Designing an antibody Fv against a phage ABA sandwich domain protein

The target is a phage ABA sandwich domain-containing protein from Bacillaceae.

Target sequence: MNNRQIDQLVAEKVMGWRLKNMSAGNYWVGEHDGLEGDWTLKQLWKPSERIDHAWEVVEKLHMTVTPQCGAPEEMNCHAEVDNQPFGNYYEAFAKTAPLAICLAALKTVGVEVKQ

Starting Fv, with heavy (H:) and light (L:) chains each numbered sequentially: VH: DVQLQESGPSLVKPSQTLSLTCSVTGDSVTSGLWSWIRKFPGNRLEYMGYVFEGDITGYNPSLKSRISITRDTSKNQYYLDLNSVTTEDTATYYCANLQRNYWGQGTLVTVSA VL: DIVLTQSPATLSVTPGNSVSLSCRASQSVREWLHWYQQKSHESPRLLIKYATKRLSGIPSRFSGSGSGTDFTLSINSVETEDFGMYFCQQDITDHSTFGGGTKLEIK

Modelled complex:
Amino acid sequence: MNNRQIDQLVAEKVMGWRLKNMSAGNYWVGEHDGLEGDWTLKQLWKPSERIDHAWEVVEKLHMTVTPQCGAPEEMNCHAEVDNQPFGNYYEAFAKTAPLAICLAALKTVGVEVKQ
Amino acid sequence: DVQLQESGPSLVKPSQTLSLTCSVTGDSVTSGLWSWIRKFPGNRLEYMGYVFEGDITGYNPSLKSRISITRDTSKNQYYLDLNSVTTEDTATYYCANLQRNYWGQGTLVTVSA
Amino acid sequence: DIVLTQSPATLSVTPGNSVSLSCRASQSVREWLHWYQQKSHESPRLLIKYATKRLSGIPSRFSGSGSGTDFTLSINSVETEDFGMYFCQQDITDHSTFGGGTKLEIK
């Protein structure tokens, strides 16, 4: 699974965004108070690669993100979601914080990415 | 609270340009999709078109090149110009942002000689 | 253009009875189908967004179902305040369209 596929799954399954195909471009359409929220160009939203985009995921899920001191490169960053009070715990390790965030977030919706 | 208010003439002669203003309070026209919709006698609704961020527009093909929708972000208004009107353009005109569920009260425009 | 065909054009009902209003799209609009009510001399009122999501403040007697091309608005136990026009609207692309409407009237 490549980063574009990860980005799409995060938008759709984690953020709950809907794709709208406009003549001006393809947009992720969010939700706010039961109505349409902000619109974001699909080609520009890359939470698997950009920390500022991944931070939207962190804020939505209330995630913890920790750089790993002395860890192997593939485990440089740790991301986790602790879904209290239900006891569910989701975590992922990756080379970068954006990727770790996306992988952990996808686990909350039952998507496991083969690394 | 958000309010949209249509303003403009209630009577326009055939072949003239129908020009309407939508004044928006409580939200900004700088973002979002700002539309014009009309209701004909007989209760048929027609989506006319929109102006979007970056002044991007989209128009109903049936209105072809006779329609123009523009905005003025400094006045927080957006506009409808419909050229070369006929009696078939007689309708109640609404400004709306469907995505945010904003509707104006509507203004009846009659096209008559 | 995506054509939305609403049926019936007019539906006469005695208050207290239940009704279903149909909207069929000429091609798939997936979930991008919304329902409006419009009473005389009023602006349209959004009831249902994305085929099934009732907006806050809309009575629970209203419900929506369907996806793709076939959609239904159901009104359980119609009240006198429910009479008026009902429209479906799609916006799967930037060229939105409305259905022709169903007039709900007292029998």

All structures and binding effects described here are computed, not measured.

When L:Tyr50Arg is applied, binding is expected to weaken sharply. The tyrosine, in CDR-L2, lies against target Arg18. An arginine there forms a salt bridge with target Glu31, but it also brings a positive charge up to Arg18, and L:Glu31 stops resting against that residue. The new ion pair is probably poor compensation for exchanging an aromatic neighbor of Arg18 for a repulsive one. The starting Fv remains the working design.

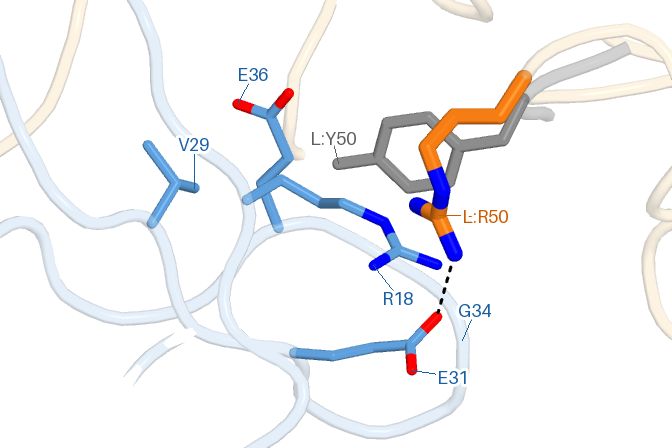
L:Tyr50Arg near target Arg18, Glu31 and Glu36, with the old side chain in gray, the new one in orange and target residues in blue. The close-ups each come from a single predicted structure, whose polar contacts are dashed; the description keeps to bonds found in a majority of the models.

The predicted grip of the H:Tyr50Arg mutant on the target loosens greatly. This tyrosine belongs to CDR-H2 and touches target Met22, and with arginine in its place the Fv cannot be positioned reliably. A methionine sits comfortably against an aromatic ring, so a charged group is likely a poor substitute, though only the old contact supports that reading.

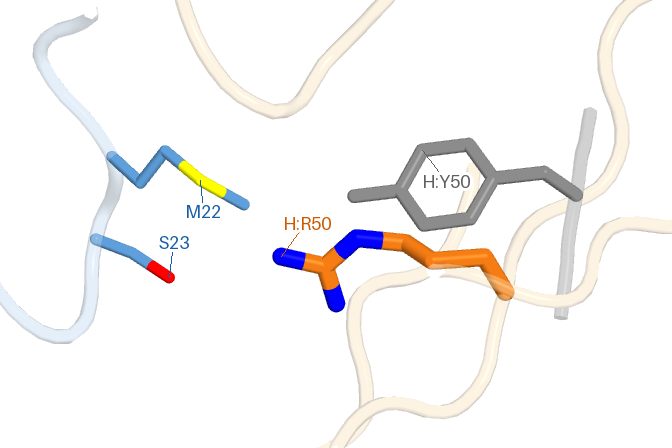
H:Tyr50Arg beside target Met22 and Ser23.

For H:Tyr50Lys/L:Arg30Tyr, the computed call is much weaker binding than in the working design. The first replacement again puts a positive charge in place of the ring beside target Met22. The second removes a CDR-L1 arginine that hydrogen-bonds to the backbone of target Leu19. No dependable binding mode emerges. The result resembles that of H:Tyr50Arg, but either replacement could contribute.

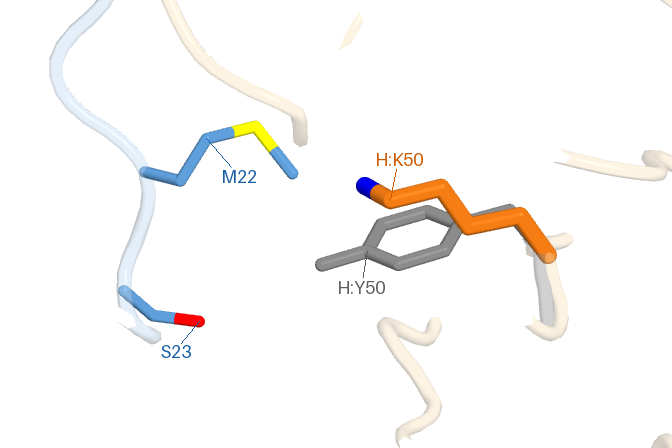
H:Tyr50Lys near target Met22 and Ser23, with the mutant laid onto the earlier design's pose.

With L:Leu55Met, modelled binding stays about where it was. Leucine and methionine at this CDR-L2 position both meet target Leu35. The contact appears to accept either hydrophobic side chain, and the working design keeps its leucine.

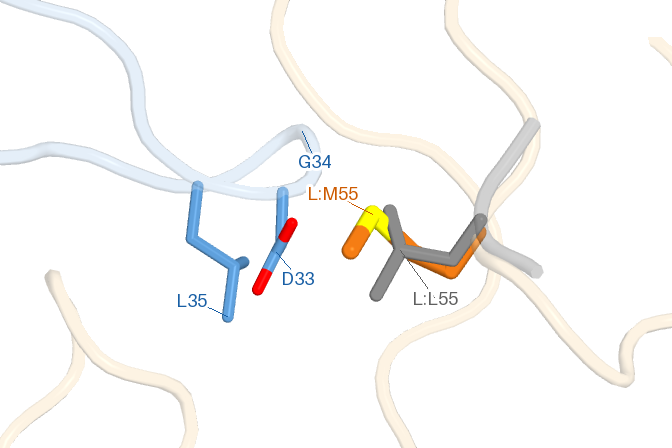
L:Leu55Met beside target Asp33, Gly34 and Leu35.

If L:Arg30Phe/L:Ile92Val is introduced, the predicted verdict is impaired binding. A phenylalanine side chain cannot donate the hydrogen bond that arginine gives to the backbone of target Leu19, and it finds no lasting contact of its own. In CDR-L3, valine only grazes target Lys20 and Asn21, just as isoleucine does. The lost hydrogen bond is a plausible explanation, although the two replacements are not tested apart.

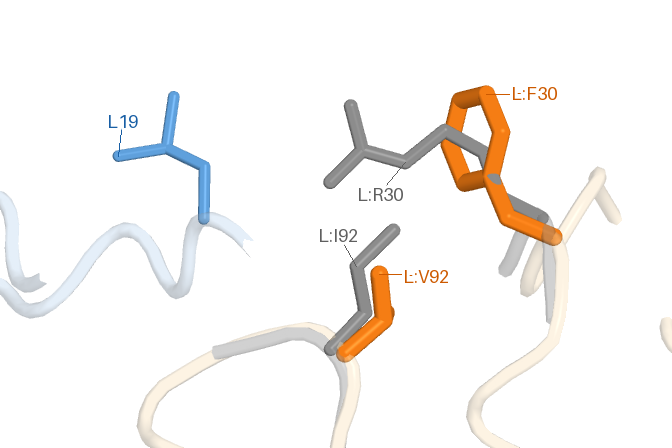
L:Arg30Phe/L:Ile92Val, shown with target Leu19.

Introducing H:Leu33Trp/L:Lys49Arg lowers the predicted affinity. In CDR-H1, the leucine touches target Trp39. Tryptophan reaches both Trp39 and target Met22, but H:Phe52 loses its own contact with Trp39. In the light-chain framework, arginine preserves the lysine's salt bridge to target Glu36 while shifting its packing from Glu36 to target Leu35. This mutant alone cannot tell us which trade is costly.

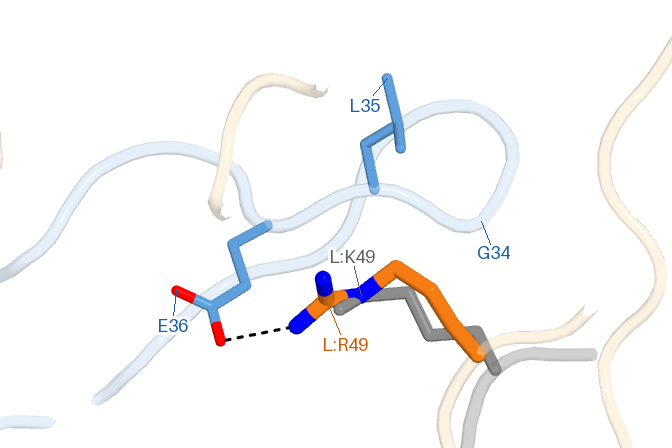
L:Lys49Arg beside target Gly34, Leu35 and Glu36.

When H:Phe52Met/L:Asp94Leu is applied, binding is expected to weaken severely. The CDR-H2 phenylalanine nestles against target Tyr27 and Trp39, while the CDR-L3 aspartate touches target Met22 and hydrogen-bonds to both the backbone and side chain of target Ser23. The mutant has no trustworthy position on the target. Methionine lacks the ring and leucine the side-chain oxygens, and either loss could matter.

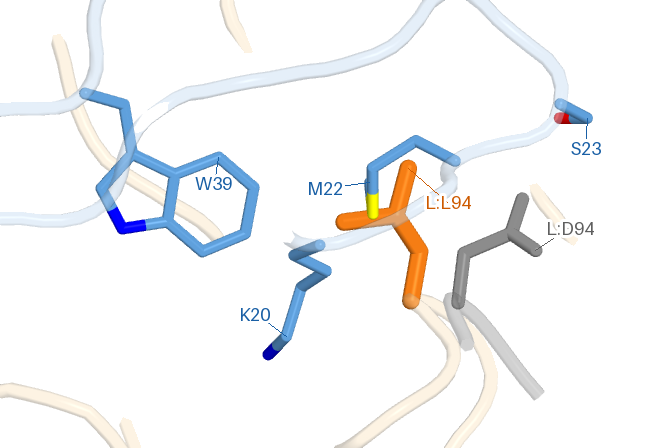
L:Asp94Leu near target Met22 and Ser23, with the mutant superposed on the earlier design's pose.

The modelled grip of the H:Asn101Ser/L:Tyr50Arg mutant loosens. Serine in CDR-H3 keeps the asparagine's contact with target Leu35. L:Arg50 again pairs with target Glu31, and target Arg18 again loses its packing with the tyrosine and L:Glu31. The penalty is smaller than with L:Tyr50Arg alone, perhaps because the new arginine sits less close to Arg18 here, but the contacts do not show how serine would bring that about.

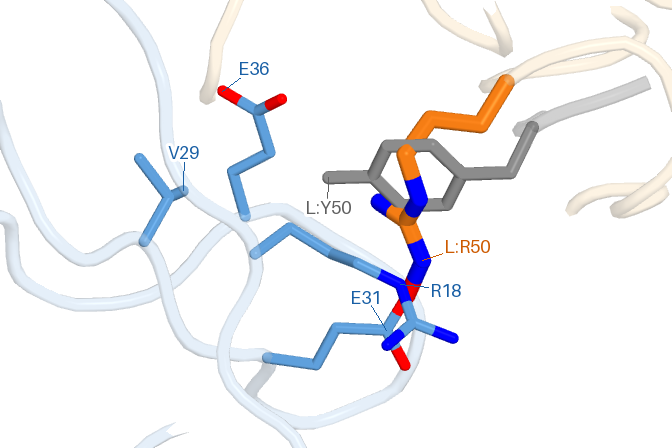
L:Tyr50Arg among target Arg18, Val29, Glu31 and Glu36.

For H:Leu33Trp alone, the computed call is weaker binding than in the working design. The indole again spans target Met22 and Trp39, while H:Tyr50 loses Met22 and H:Phe52 loses Trp39. It seems to gain its surface by crowding out its neighbors, which could also account for the earlier result with L:Lys49Arg.

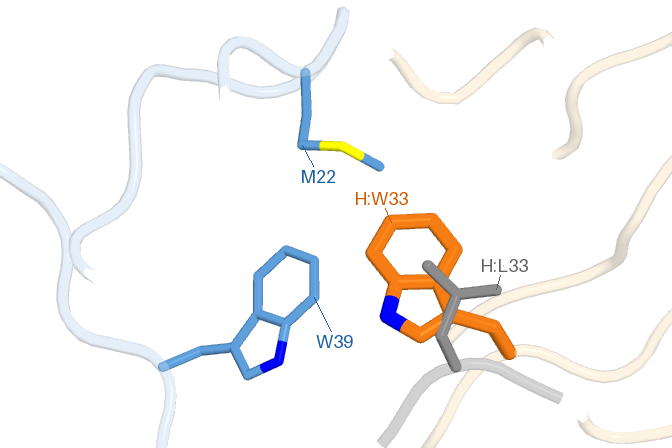
H:Leu33Trp beside target Met22 and Trp39.

With L:Glu31Arg/L:Tyr50Ile, predicted binding goes down steeply. Both original residues lie against target Arg18, and the CDR-L1 glutamate also forms a salt bridge with it. The mutant gives no reliable complex to inspect, but reversing the charge while removing the ring presumably leaves Arg18 in unfavorable surroundings.

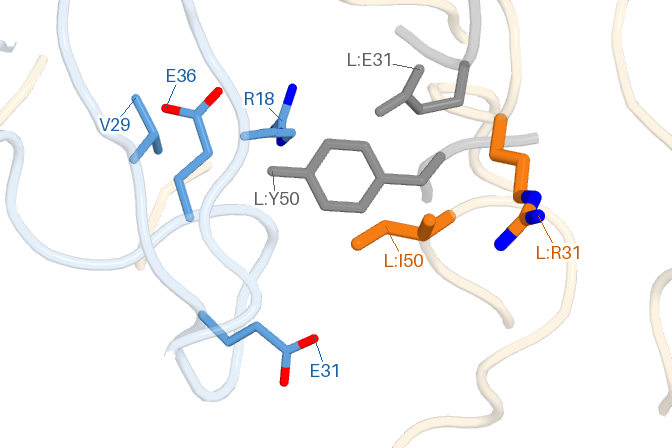
L:Glu31Arg/L:Tyr50Ile, shown with target Arg18, Val29, Glu31 and Glu36.

If H:Gln99Gly is introduced, the predicted verdict is improved binding. This CDR-H3 glutamine leans on target Glu36 and shares a backbone-to-backbone hydrogen bond with it. Glycine keeps only the hydrogen bond. L:Lys49 also loses its packing and salt bridge with Glu36, and L:Glu31 its packing with target Arg18, so these changes do not explain the gain. Possibly glycine lets the loop settle with less strain. This mutant becomes the working design.

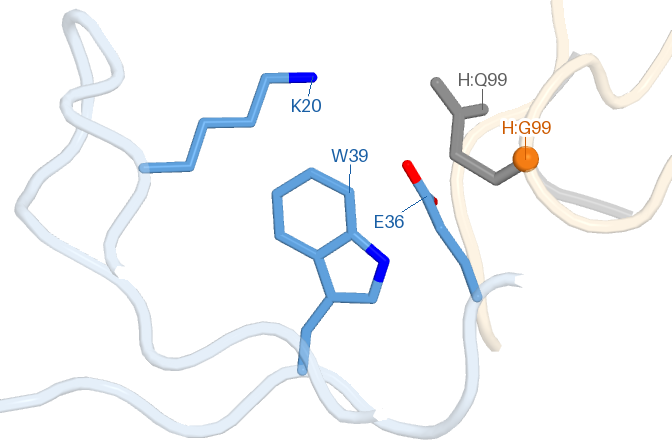
H:Gln99Gly near target Lys20, Glu36 and Trp39.

Introducing L:Asp94Ser into that design greatly lowers its predicted affinity. Serine still touches target Met22 but loses the contact with target Ser23, hydrogen bonds included. Polarity alone is apparently not enough, and the site probably needs the reach and acceptor oxygens of the carboxylate.

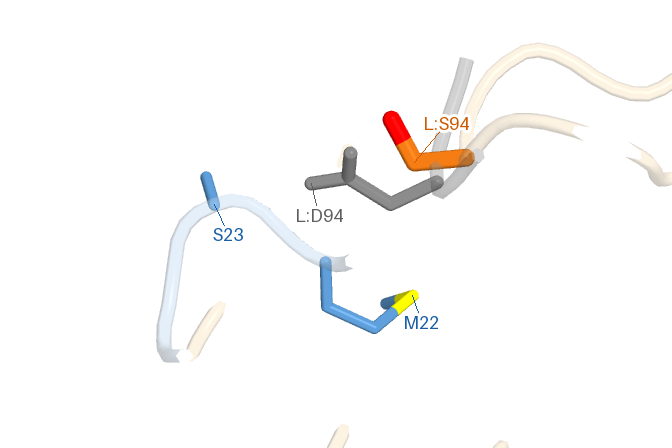
L:Asp94Ser beside target Met22 and Ser23.

When H:Leu33Phe/L:Asp91Glu is applied, binding is expected to weaken. In the working design H:Leu33 now reaches both target Met22 and Trp39, and phenylalanine meets the same two partners. In CDR-L3, glutamate retains the aspartate's salt bridge and backbone hydrogen bond to target Lys20, but carries its charge close to target Glu36. That repulsion, the bulkier ring or both may be responsible.

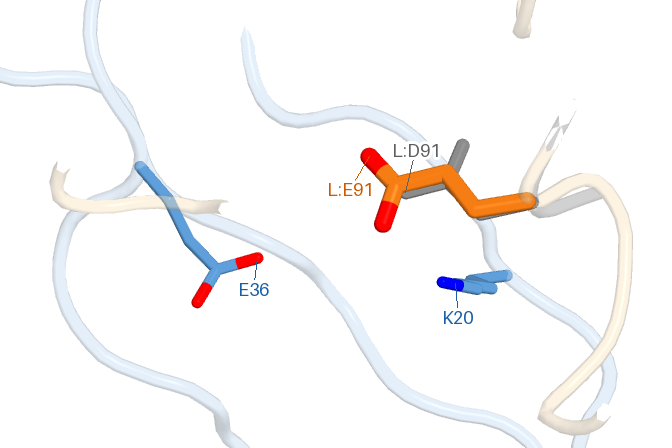
L:Asp91Glu near target Lys20 and Glu36.

The predicted grip of the H:Phe52Glu mutant loosens drastically. The ring that lies against target Tyr27 and Trp39 gives way to a carboxylate, and the placement of the Fv becomes uncertain. This aromatic patch likely offers little to a charged group that must shed water to approach it.

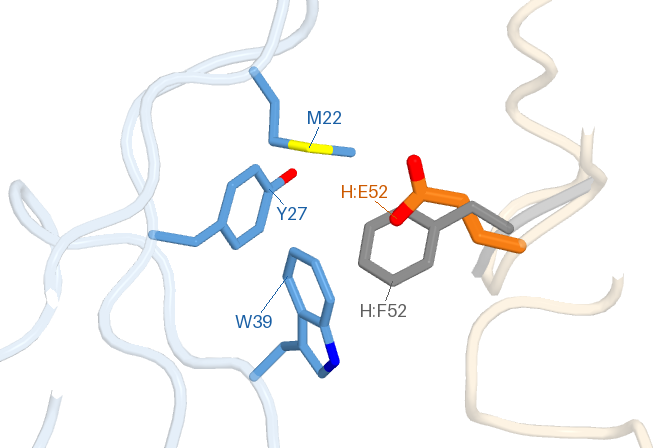
H:Phe52Glu near target Met22, Tyr27 and Trp39, with the mutant superposed on the earlier design's pose.

For L:Lys49Thr, the computed call is essentially unchanged binding. The lysine now rests on target Leu35, whereas the shorter threonine only brushes target Gly34. Meanwhile H:Arg100 gains a salt bridge with target Glu36, which may offset the loss. The working design keeps its lysine.

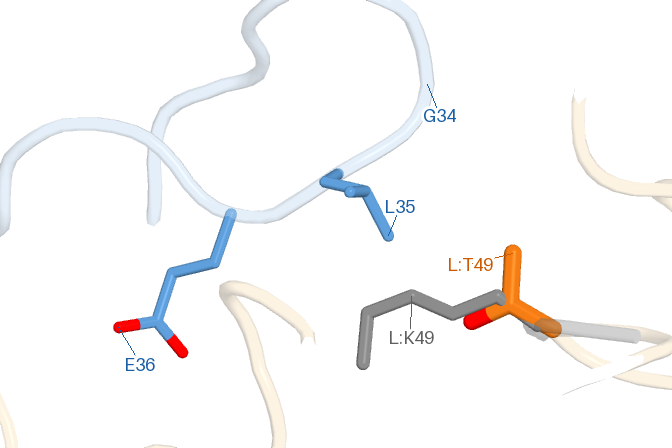
L:Lys49Thr beside target Gly34, Leu35 and Glu36.

With L:Glu31Asp/L:Lys53Arg, predicted binding goes up. L:Asp31 keeps the salt bridge to target Arg18. In CDR-L2, L:Arg53 pairs with target Glu31 and remains near Arg18, as the lysine does. The partners are the same, so better ion-pair geometry is only a guess, and neither replacement can take the credit alone. Both are carried forward.

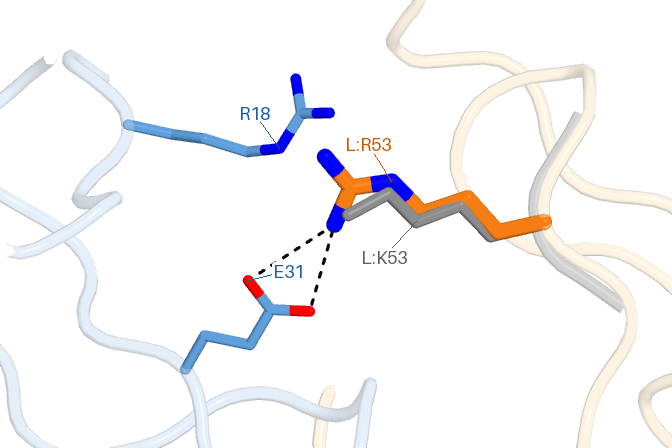
L:Lys53Arg near target Arg18 and Glu31.

The best design overall is H:Gln99Gly/L:Glu31Asp/L:Lys53Arg, which has a confidently modelled interface and is predicted to bind far better than the starting Fv.

Final sequence: VH: DVQLQESGPSLVKPSQTLSLTCSVTGDSVTSGLWSWIRKFPGNRLEYMGYVFEGDITGYNPSLKSRISITRDTSKNQYYLDLNSVTTEDTATYYCANLGRNYWGQGTLVTVSA VL: DIVLTQSPATLSVTPGNSVSLSCRASQSVRDWLHWYQQKSHESPRLLIKYATRRLSGIPSRFSGSGSGTDFTLSINSVETEDFGMYFCQQDITDHSTFGGGTKLEIK

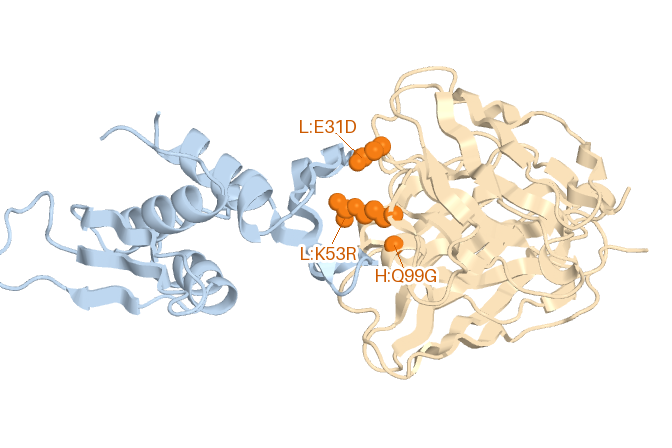
The whole final complex, with the target in pale blue, the binder in pale orange and side chains that differ from the start as orange spheres.

The predictions favor a binder that covers target Met22, Tyr27 and Trp39 with aromatic rings at H:50 and H:52 and a moderately sized leucine at H:33. They favor aspartate at L:94 for target Ser23 and, less certainly, at L:91 for target Lys20. Around target Arg18 and Glu31, the preferred set is L:Tyr50 with an acid at L:31 and a base at L:53, best as aspartate and arginine together. Glycine at H:99 keeps the backbone hydrogen bond to target Glu36, which also pairs with H:Arg100 in the final model. There is some latitude at L:49, and L:55 takes leucine or methionine. The changes the predictions advise against are charges in place of the heavy-chain rings, tryptophan at H:33, added positive charge beside target Arg18, and loss of the hydrogen bonds to target Ser23.